# Editing a nanobody against adenosylcobinamide kinase

The target is bacterial adenosylcobinamide kinase: MIFIIGGENQGKLEYLFNISRFKKEDVVDCLNVDGLKAEEILMSNKPVIYNFNNLIKELLVVYDDEEKVKENIKKMIKENRKAVIISNEIGYGIVPIDKFERRYRELTGRICCEIAKESKEVHRVICGIGTIIKGEEND

The starting nanobody, numbered sequentially and not by an antibody scheme: QLQLVESGGGLVQAGGSMRLSCAASGSISHYSTGWHRQAPGKQRELVAAIWREYLDYDDSVKGRFTISRDNTKNTVYLQMNSLKVEDTAVYYCARRDYSGGTIYYYWGQGTQVTVSS

Modelled complex:
Amino acid sequence: MIFIIGGENQGKLEYLFNISRFKKEDVVDCLNVDGLKAEEILMSNKPVIYNFNNLIKELLVVYDDEEKVKENIKKMIKENRKAVIISNEIGYGIVPIDKFERRYRELTGRICCEIAKESKEVHRVICGIGTIIKGEEND
Amino acid sequence: QLQLVESGGGLVQAGGSMRLSCAASGSISHYSTGWHRQAPGKQRELVAAIWREYLDYDDSVKGRFTISRDNTKNTVYLQMNSLKVEDTAVYYCARRDYSGGTIYYYWGQGTQVTVSS
């Protein structure tokens, strides 16, 4: 599993295309998914999952239960161990006033820590330039 | 300067098998590395590539060719089975780098593969 993180609009997907042989057809984009599509993505065999933070958000809407969201994502990770996961970094700004957005912020941070733990490599992308922050010396 | 050296090419009968090797003077494990080929009068085209644990094959070679890598030897292999006359080409080893928003290729010198009927 490879995990790619960075701020919004930092060119994370284009970065992946440039360092790998993945193509647009290998990608499932989570940006505008609803609850039914979100559950379908959990069962997808697509090798690249883009805008993963949005999947977390929609699952939290559907389940209204952080533990259930975490459980389903852990299952997906175990069943799709070769996935490349691309997520926006969230939680570095002002703490949201809205209760749901605070739950989403905290949940996403916890899930991304688990994904990073399970990943062989973690890349951070800033202005289209990626840095490997985990995985250089896996041998 | 990265050096890529191909070996294992030659003449083979249709239906036969051949294995190409590409020895790199530096690391290939973090880079998309693989094989392109150029037939007479045609453009160079991708045959197979490996990036990390992910493989990419041209449709014309799927099920017949297998790419593999030995990171301890910085070597990439192309096992070619069920060879066809259409597979006749110069086969090039390539490493694809991405640095500062720009894609660069390192190419080997090429090795001739000729498939006779």
């Amino acid at each position: 599993m490879i995990f790619i993180i960075g701020g919004e609009n930092q060119g994370k997907l284009e970065y992946l295309f440039n360092i790998s042989r993945f193509k647009k057809e290998d990608v499932v984009d989570c940006l505008n998914v609803d609850g039914l599509k979100a559950e379908e993505i959990l069962m997808s065999n697509k090798p690249v999952i883009y805008n993963f933070n949005n999947l977390i958000k929609e699952l939290l809407v559907v389940y209204d239960d952080e533990e259930k969201v975490k459980e389903n994502i852990k299952k997906m990770i175990k069943e799709n161990r070769k996935a490349v996961i691309i997520s926006n970094e969230i939680g570095y700004g002002i703490v949201p006033i809205d209760k749901f957005e605070r739950r989403y912020r905290e949940l996403t941070g916890r899930i991304c820590c688990e994904i990073a733990k399970e990943s062989k490599e973690v890349h951070r992308v800033i202005c289209g330039i990626g840095t490997i922050i985990k995985g250089e010396e896996n041998d | 300067q990265l050096q890529l050296v191909e070996s294992g090419g030659g003449l083979v009968q249709a239906g036969g098998s051949m294995r190409l090797s590409c020895a790199a003077s530096g690391s290939i494990s973090h880079y998309s590395t693989g094989w392109h080929r150029q037939a007479p009068g045609k453009q160079r085209e991708l045959v197979a590539a490996i990036w990390r644990e992910y493989l990419d094959y041209d449709d014309s070679v799927k099920g017949r060719f297998t790419i593999s890598r030995d990171n301890t030897k910085n070597t990439v292999y192309l096992q070619m089975n069920s060879l066809k006359v259409e597979d006749t080409a110069v086969y090039y080893c390539a490493r694809r780098d991405y640095s500062g928003g720009t894609i660069y290729y390192y190419w080997g010198q090429g090795t001739q593969v000729t498939v006779s009927s």

All structures and outcomes here come from computation, and none has been measured in an experiment.

## Round 1: Trp51Leu + Tyr54Leu

With Trp51Leu + Tyr54Leu in CDR2, the modelled interaction gets much weaker. In the starting design, Trp51 lies against the target's Ile2, Leu16, Ile19, Ser20 and Phe22 and hydrogen-bonds to the Ile19 backbone. Tyr54 also touches target Ile2 and Phe22, and bonds to the backbone of Lys82.

The variant cannot be placed reliably on the target. Leucine is hydrophobic but has neither a broad ring nor a side-chain hydrogen-bond donor, which may explain the loss. The starting sequence remains the working design.

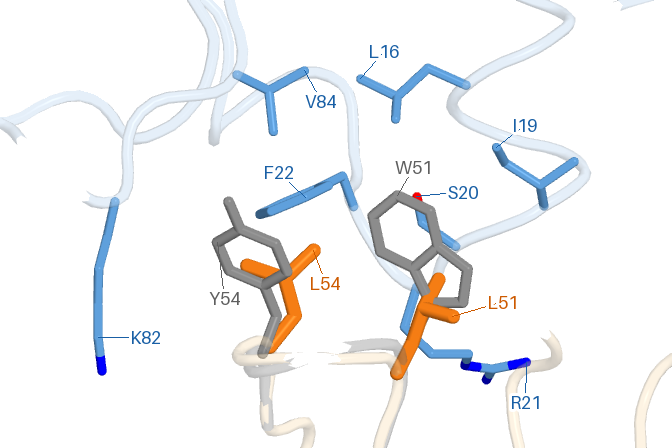
Trp51Leu + Tyr54Leu overlaid on the earlier pose, with old side chains gray, new ones orange and target residues, including Ile19, Phe22 and Lys82, blue. Here and below, any dashes link polar atoms that lie close in one sampled model; the discussion ignores those that don't recur across predictions.

## Round 2: Arg52Glu + Glu53Gln

Arg52Glu + Glu53Gln gives a poorer predicted binder and is dropped. Arg52 forms a salt bridge with Glu121 on a target strand. Glu52 reaches target Ile2 but puts a negative charge near Glu121 and Asp139, so attraction probably turns into repulsion. Binder position 53 only grazes the target in either form, and new contacts from His30 to the target's Glu121 and Ile132 do not make up the difference.

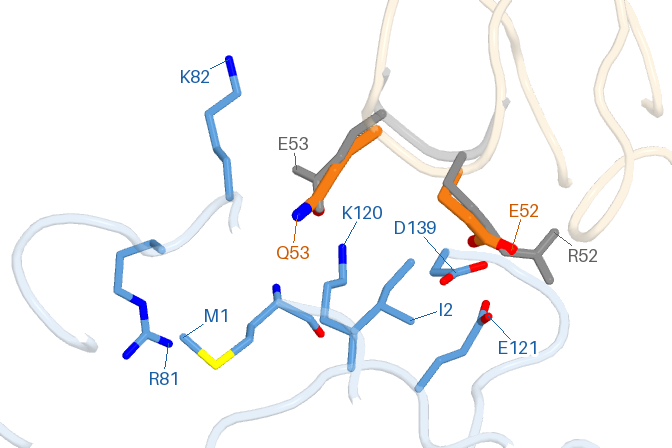
Arg52Glu + Glu53Gln beside target Ile2, Lys82, Glu121 and Asp139.

## Round 3: Ala49Gln

The Ala49Gln variant scores below the working design, so alanine stays. Both side chains at this CDR2 position rest against Arg21 in a target loop, and the contacts offer no clear explanation. One possibility is that the longer, polar glutamine is harder to accommodate and gains no hydrogen bond in return.

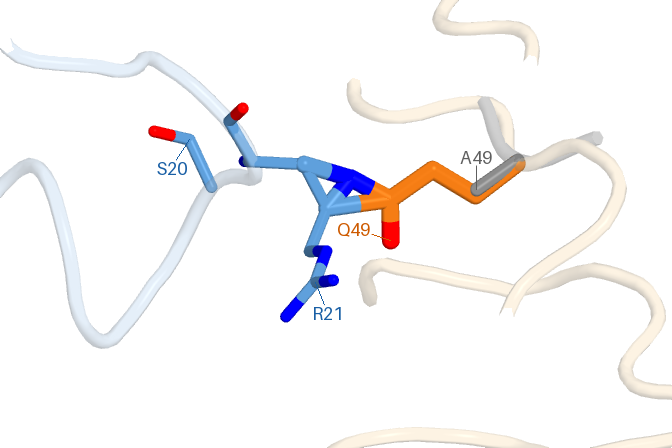
Ala49Gln next to target Ser20 and Arg21.

## Round 4: His30Lys + Arg96Asn

The modelled interface deteriorates with His30Lys + Arg96Asn, and neither edit is kept. In CDR1, histidine and lysine both just skim the target. In CDR3, Arg96 hydrogen-bonds to the backbone of target Ser20, a bond the shorter asparagine does not make. That loss may outweigh any relief from removing a positive charge near target Arg21, though the paired edits leave the cause open.

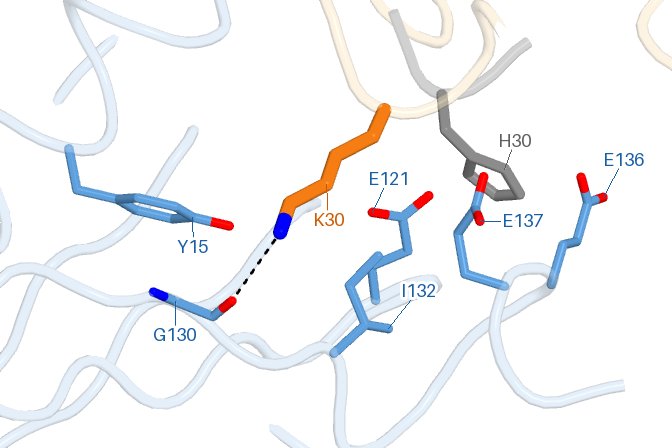
His30Lys with target Tyr15, Ile132, Glu136 and Glu137.

## Round 5: His30Arg + Tyr54Trp

With His30Arg + Tyr54Trp, the modelled interaction gets stronger. Where His30 made only glancing contact, Arg30 lies against Glu137 near the target's C-terminus and hydrogen-bonds to its backbone. Trp54 holds on to target Phe22, although in this model it gives up tyrosine's contacts with Ile2 and Lys82.

Elsewhere, binder Arg96 gains bonds to the backbone of target Phe17 and Asn18, while binder Arg52 loses its packing against Glu121. Arginine's reach at position 30 plausibly helps, but neither edit can be credited alone. Both enter the working design.

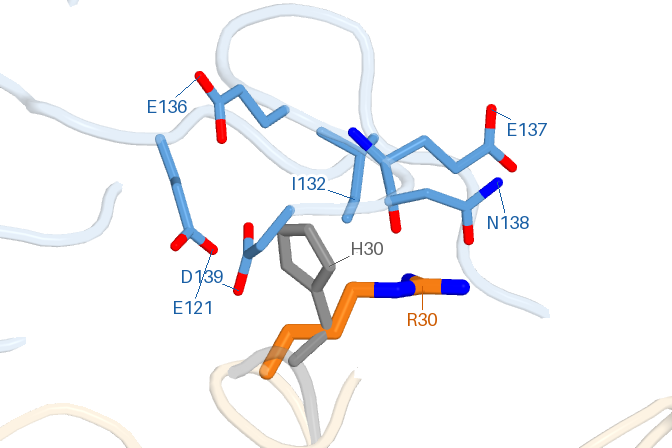
His30Arg near target Ile132, Glu136, Glu137 and Asp139.

## Round 6: Arg96Asn

On its own, Arg96Asn makes a poorer predicted binder. Arg96 now bonds to the target backbone at Phe17, Asn18 and Ser20, where a helix runs into a loop, whereas Asn96 has no lasting contact. Binder Asp56 also loses its salt bridge to target Lys23, and extra packing by binder Arg52 and Trp54 does not compensate.

The end of a helix exposes carbonyl oxygens, which probably suit a long, positive hydrogen-bond donor even with target Arg21 nearby. Arg96 stays.

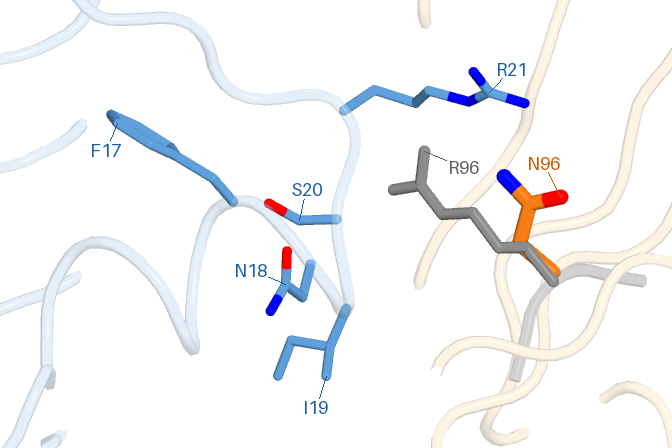
Arg96Asn facing the target stretch from Phe17 to Arg21.

## Round 7: Ser29Asp

Ser29Asp leaves the modelled interaction essentially unchanged and is not carried forward. Neither side chain at this CDR1 position engages the target steadily, so the added charge seems to have little to act on. Binder Trp54 picks up contact with target Lys82, to no evident benefit.

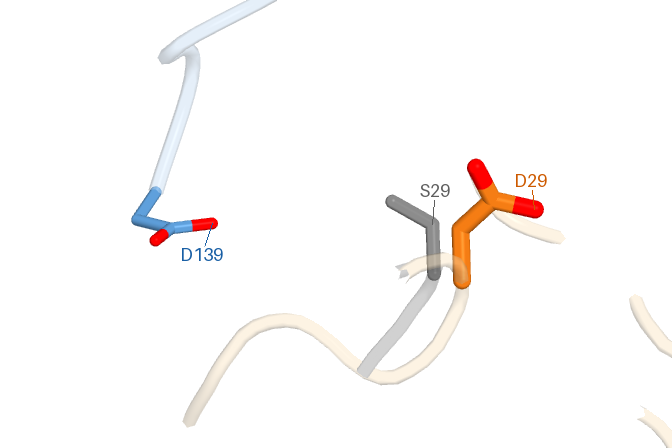
Ser29Asp shown with target Asp139.

## Round 8: Arg30Ala + Trp51Leu

Arg30Ala + Trp51Leu scores far below the working design and is discarded. The edits remove the arginine that bonds to target Glu137 and the indole ring that covers Ile2, Ile19, Ser20 and Phe22, and no dependable binding geometry emerges. Trp51Leu is shared with round 1, which points toward the tryptophan as an anchor, although both rounds also change a second residue.

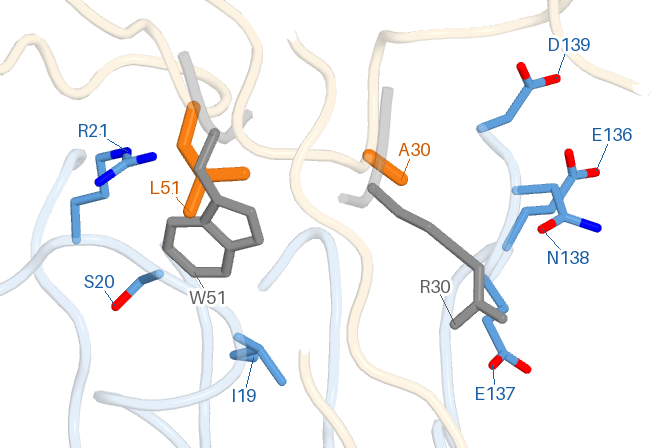
Arg30Ala + Trp51Leu with target Ile19, Ser20, Glu136 and Glu137.

## Round 9: Ser32Trp + Tyr98Glu

The modelled interaction gets weaker with Ser32Trp + Tyr98Glu, so the working design stands. In CDR1, Trp32 presses against target Ser20 and Arg21, where serine made little contact. In CDR3, Tyr98 lies along the target helix at Tyr15, Asn18 and Ile19, bonding to Asn18 and the Gly128 backbone.

Glu98 still touches Tyr15 and Ile19 but makes neither bond, and binder Arg96 loses its bond to target Phe17. A carboxylate is probably a poor match for this partly hydrophobic surface, though the bulky Trp32 may contribute too.

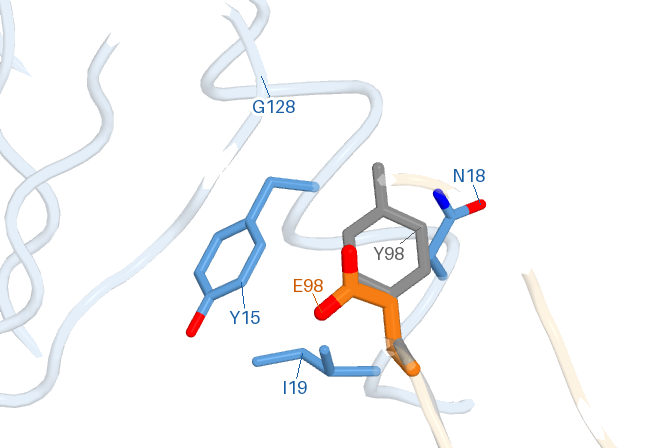
Tyr98Glu among target Tyr15, Asn18, Ile19 and Gly128.

## Round 10: Ser32Leu + Ile103Val

Ser32Leu + Ile103Val yields a better predicted binder and becomes the working design. Leu32 settles against target Arg21, which serine only brushed, while the smaller Val103 in CDR3 largely gives up isoleucine's contact with target Asn18. Binder Trp54 gains packing against target Lys82.

Some polar links disappear: binder Asp56 to target Lys23, Arg96 to the Ser20 backbone, and Tyr98 to the Gly128 backbone. Leucine against the hydrocarbon stem of Arg21 may more than repay these, but its effect is not separated from valine's.

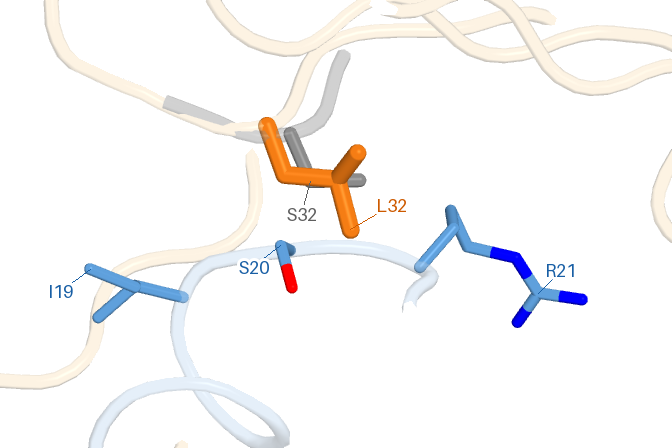
Ser32Leu beside target Ile19, Ser20 and Arg21.

## Round 11: Trp51Tyr + Trp54Leu

With Trp51Tyr + Trp54Leu, the modelled interface deteriorates sharply. Together the tryptophans cover a hydrophobic target patch that includes Ile2, Leu16, Ile19, Phe22 and Val84, and the variant has no trustworthy placement there. Tyrosine is aromatic, but its ring is smaller and its donor sits elsewhere, so it may not stand in for indole, at least alongside Leu54. Both tryptophans stay.

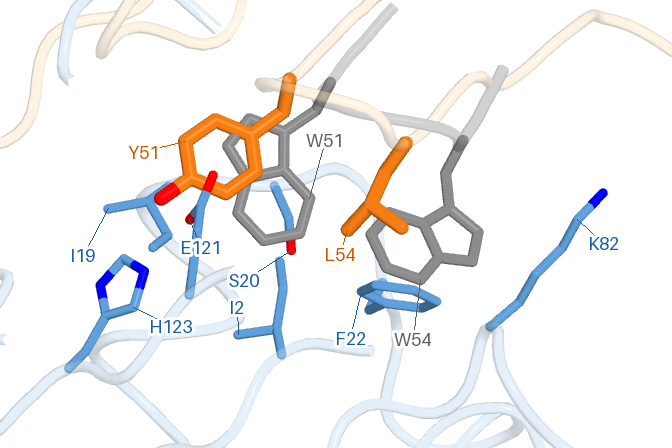
Trp51Tyr + Trp54Leu with target Ile2, Ile19, Phe22 and Lys82.

## Round 12: Ser99Thr

Ser99Thr scores about level with the working design and is not adopted. This CDR3 position makes no persistent target contact as serine or threonine, so the extra methyl group presumably has nothing to cover. Binder Arg30 loses its packing against target Glu137 at no apparent cost.

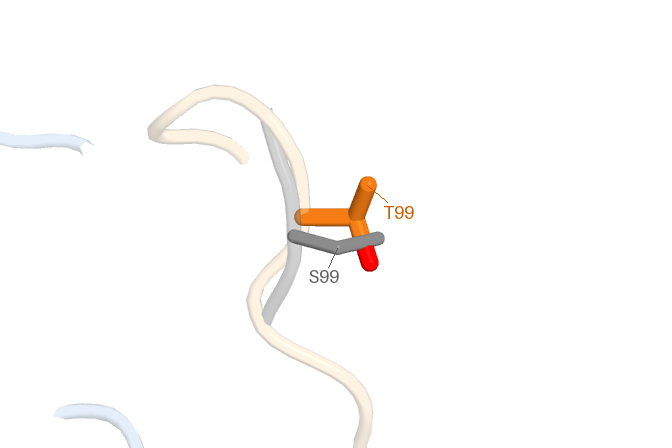
Ser99Thr, with no target residue close enough to be drawn.

## Round 13: Arg52His

The modelled interface improves with Arg52His, which joins the working design. At this stage Arg52 touches target Ile2 and forms a salt bridge with Glu121. His52 keeps the Ile2 contact, hydrogen-bonds to Glu121 and adds packing against target Lys120. Its neighbours gain too: Trp51 reaches target Val84, and Trp54 bonds to the Lys82 backbone.

The compact ring seems to let CDR2 fit more closely while still giving Glu121 a partner. Read with round 2, this suggests that the position suits a hydrogen-bond donor and does not require a full positive charge.

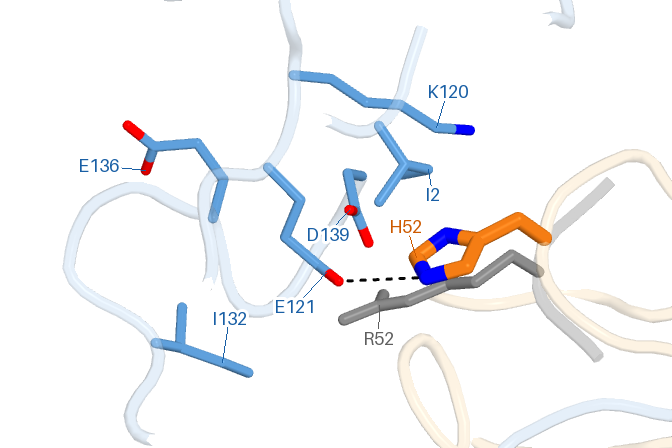
Arg52His among target Ile2, Lys120 and Glu121.

## Round 14: Thr33Val

Thr33Val makes no appreciable difference to predicted binding, and threonine is retained. The CDR1 edit swaps a hydroxyl for a methyl group at a site that has no stable target contact before or after. Binder Ala49 gains contact with target Arg21, without shifting the outcome.

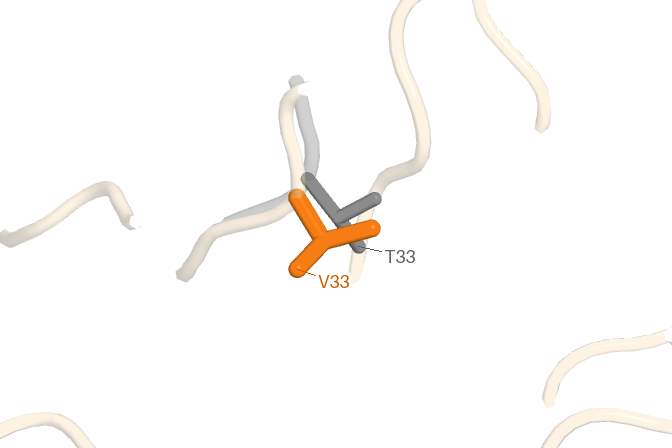
Thr33Val, with no target residue near enough to appear.

## Round 15: Trp51Val + Trp54Asn

Trp51Val + Trp54Asn produces a far poorer predicted binder and is set aside. Trp51 spans the hydrophobic patch and bonds to target Ile19, while Trp54 now meets target Phe22, Pro47 and Lys82. The variant's position on the target is too uncertain to read new contacts from. Small valine and polar asparagine probably cannot cover the surface that the indole rings do.

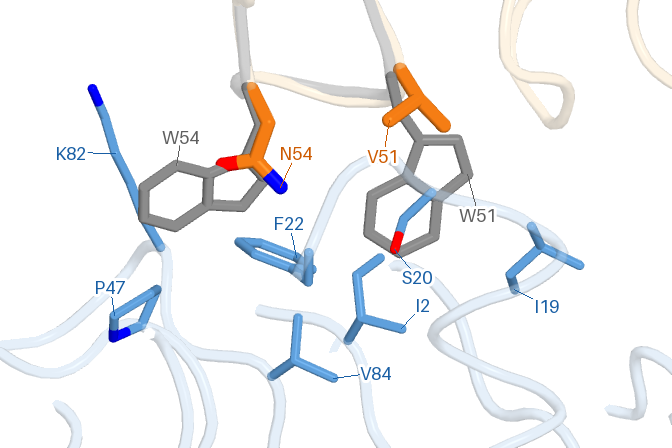
Trp51Val + Trp54Asn overlaid on the earlier pose, with target Ile2, Ile19, Phe22, Pro47, Lys82 and Val84.

## Round 16: Ser27Thr + Ser29Asp

The modelled interaction holds steady with Ser27Thr + Ser29Asp, and neither edit is kept. Thr27 packs against and hydrogen-bonds to target Glu137, which serine only grazed, while position 29 remains marginal. Binder Leu32 also gains contact with target Ser20. A new bond at the rim of an interface may simply replace one with water, which could explain the lack of gain.

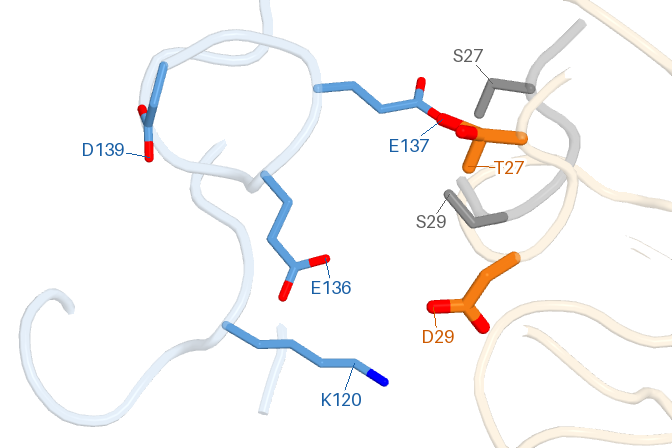
Ser27Thr + Ser29Asp near target Lys120, Glu136, Glu137 and Asp139.

## Round 17: Arg30Ile + Leu32Trp

With Arg30Ile + Leu32Trp, the design scores far below its parent, and both edits are dropped. Arg30 now rests on target Ile132, whereas Ile30 lies against Glu121 and Glu137. Trp32 keeps leucine's contact with target Arg21 and adds Ser20, and binder Tyr98 regains its bond to the target's Gly128 backbone.

These contacts do not explain so large a fall. Isoleucine may be a poor neighbour for acidic side chains, and tryptophan may be too bulky at position 32, which would also fit round 9.

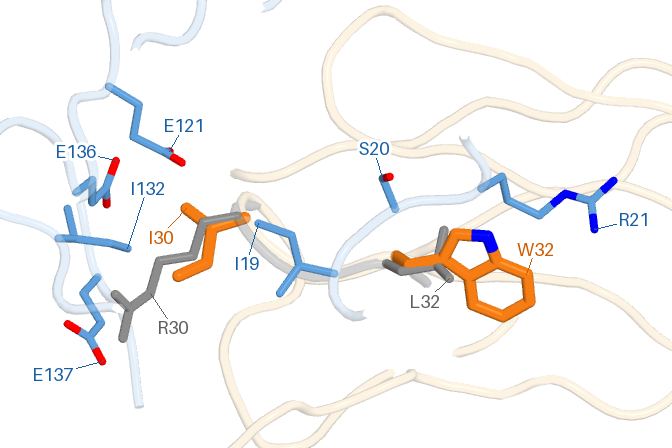
Arg30Ile + Leu32Trp with target Ser20, Arg21, Glu121, Ile132 and Glu137.

## Round 18: Leu32Gly + Val103Leu

Leu32Gly + Val103Leu makes the modelled interaction much weaker and is not kept. Glycine loses leucine's hold on target Arg21, while position 103 only brushes target Asn18 either way. Other losses follow: binder Trp51's bond to target Ile19, Asp56's salt bridge to Arg21 and Tyr98's packing on Asn18. New contacts from binder Arg30 and Tyr31 do not offset them. Leu32 may help seat the surrounding interface, though a role for Leu103 cannot be excluded.

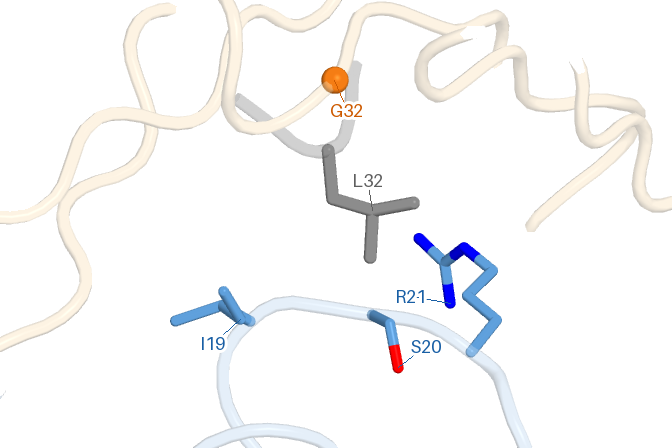
Leu32Gly next to target Ile19, Ser20 and Arg21.

## The final design

The best design is the one from round 13, carrying His30Arg + Ser32Leu + Arg52His + Tyr54Trp + Ile103Val. It is a far better predicted binder than the start, and its interface is modelled with confidence.

Its sequence: QLQLVESGGGLVQAGGSMRLSCAASGSISRYLTGWHRQAPGKQRELVAAIWHEWLDYDDSVKGRFTISRDNTKNTVYLQMNSLKVEDTAVYYCARRDYSGGTVYYYWGQGTQVTVSS

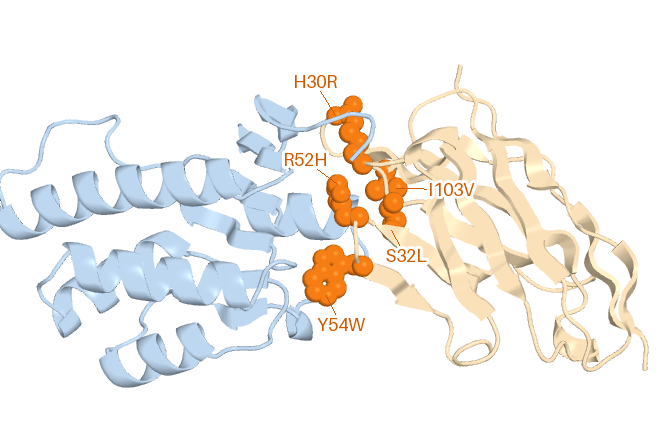
The final complex, with the target pale blue, the binder pale orange and side chains that differ from the start as orange spheres.

## What this target wants from a binder

The predictions favor large aromatic side chains at binder positions 51 and 54. Tryptophans there cover the target's hydrophobic patch around Ile2, Ile19 and Phe22 and bond to the backbone of Ile19 and Lys82. Between them, position 52 does best with histidine, a compact partner for target Glu121.

Around target Arg21, the favored arrangement has binder Leu32 and framework Leu46 packing against the side chain while Asp56 pairs with its charge. Along the target helix, it has a long donor, Arg96, reaching the backbone and an aromatic, Tyr98, lying on the surface. Arginine appears to suit binder position 30, near the target's acidic tail. Of these preferences, only those at 52 and 96 rest on single edits.

The models argue against shrinking the aromatic pair, shortening Arg96 to asparagine or replacing Ala49 with glutamine. Paired edits also caution against glutamate at 52 or 98, and against either glycine or tryptophan at 32. Modest changes at binder positions 27, 29, 33 and 99 are predicted to matter little.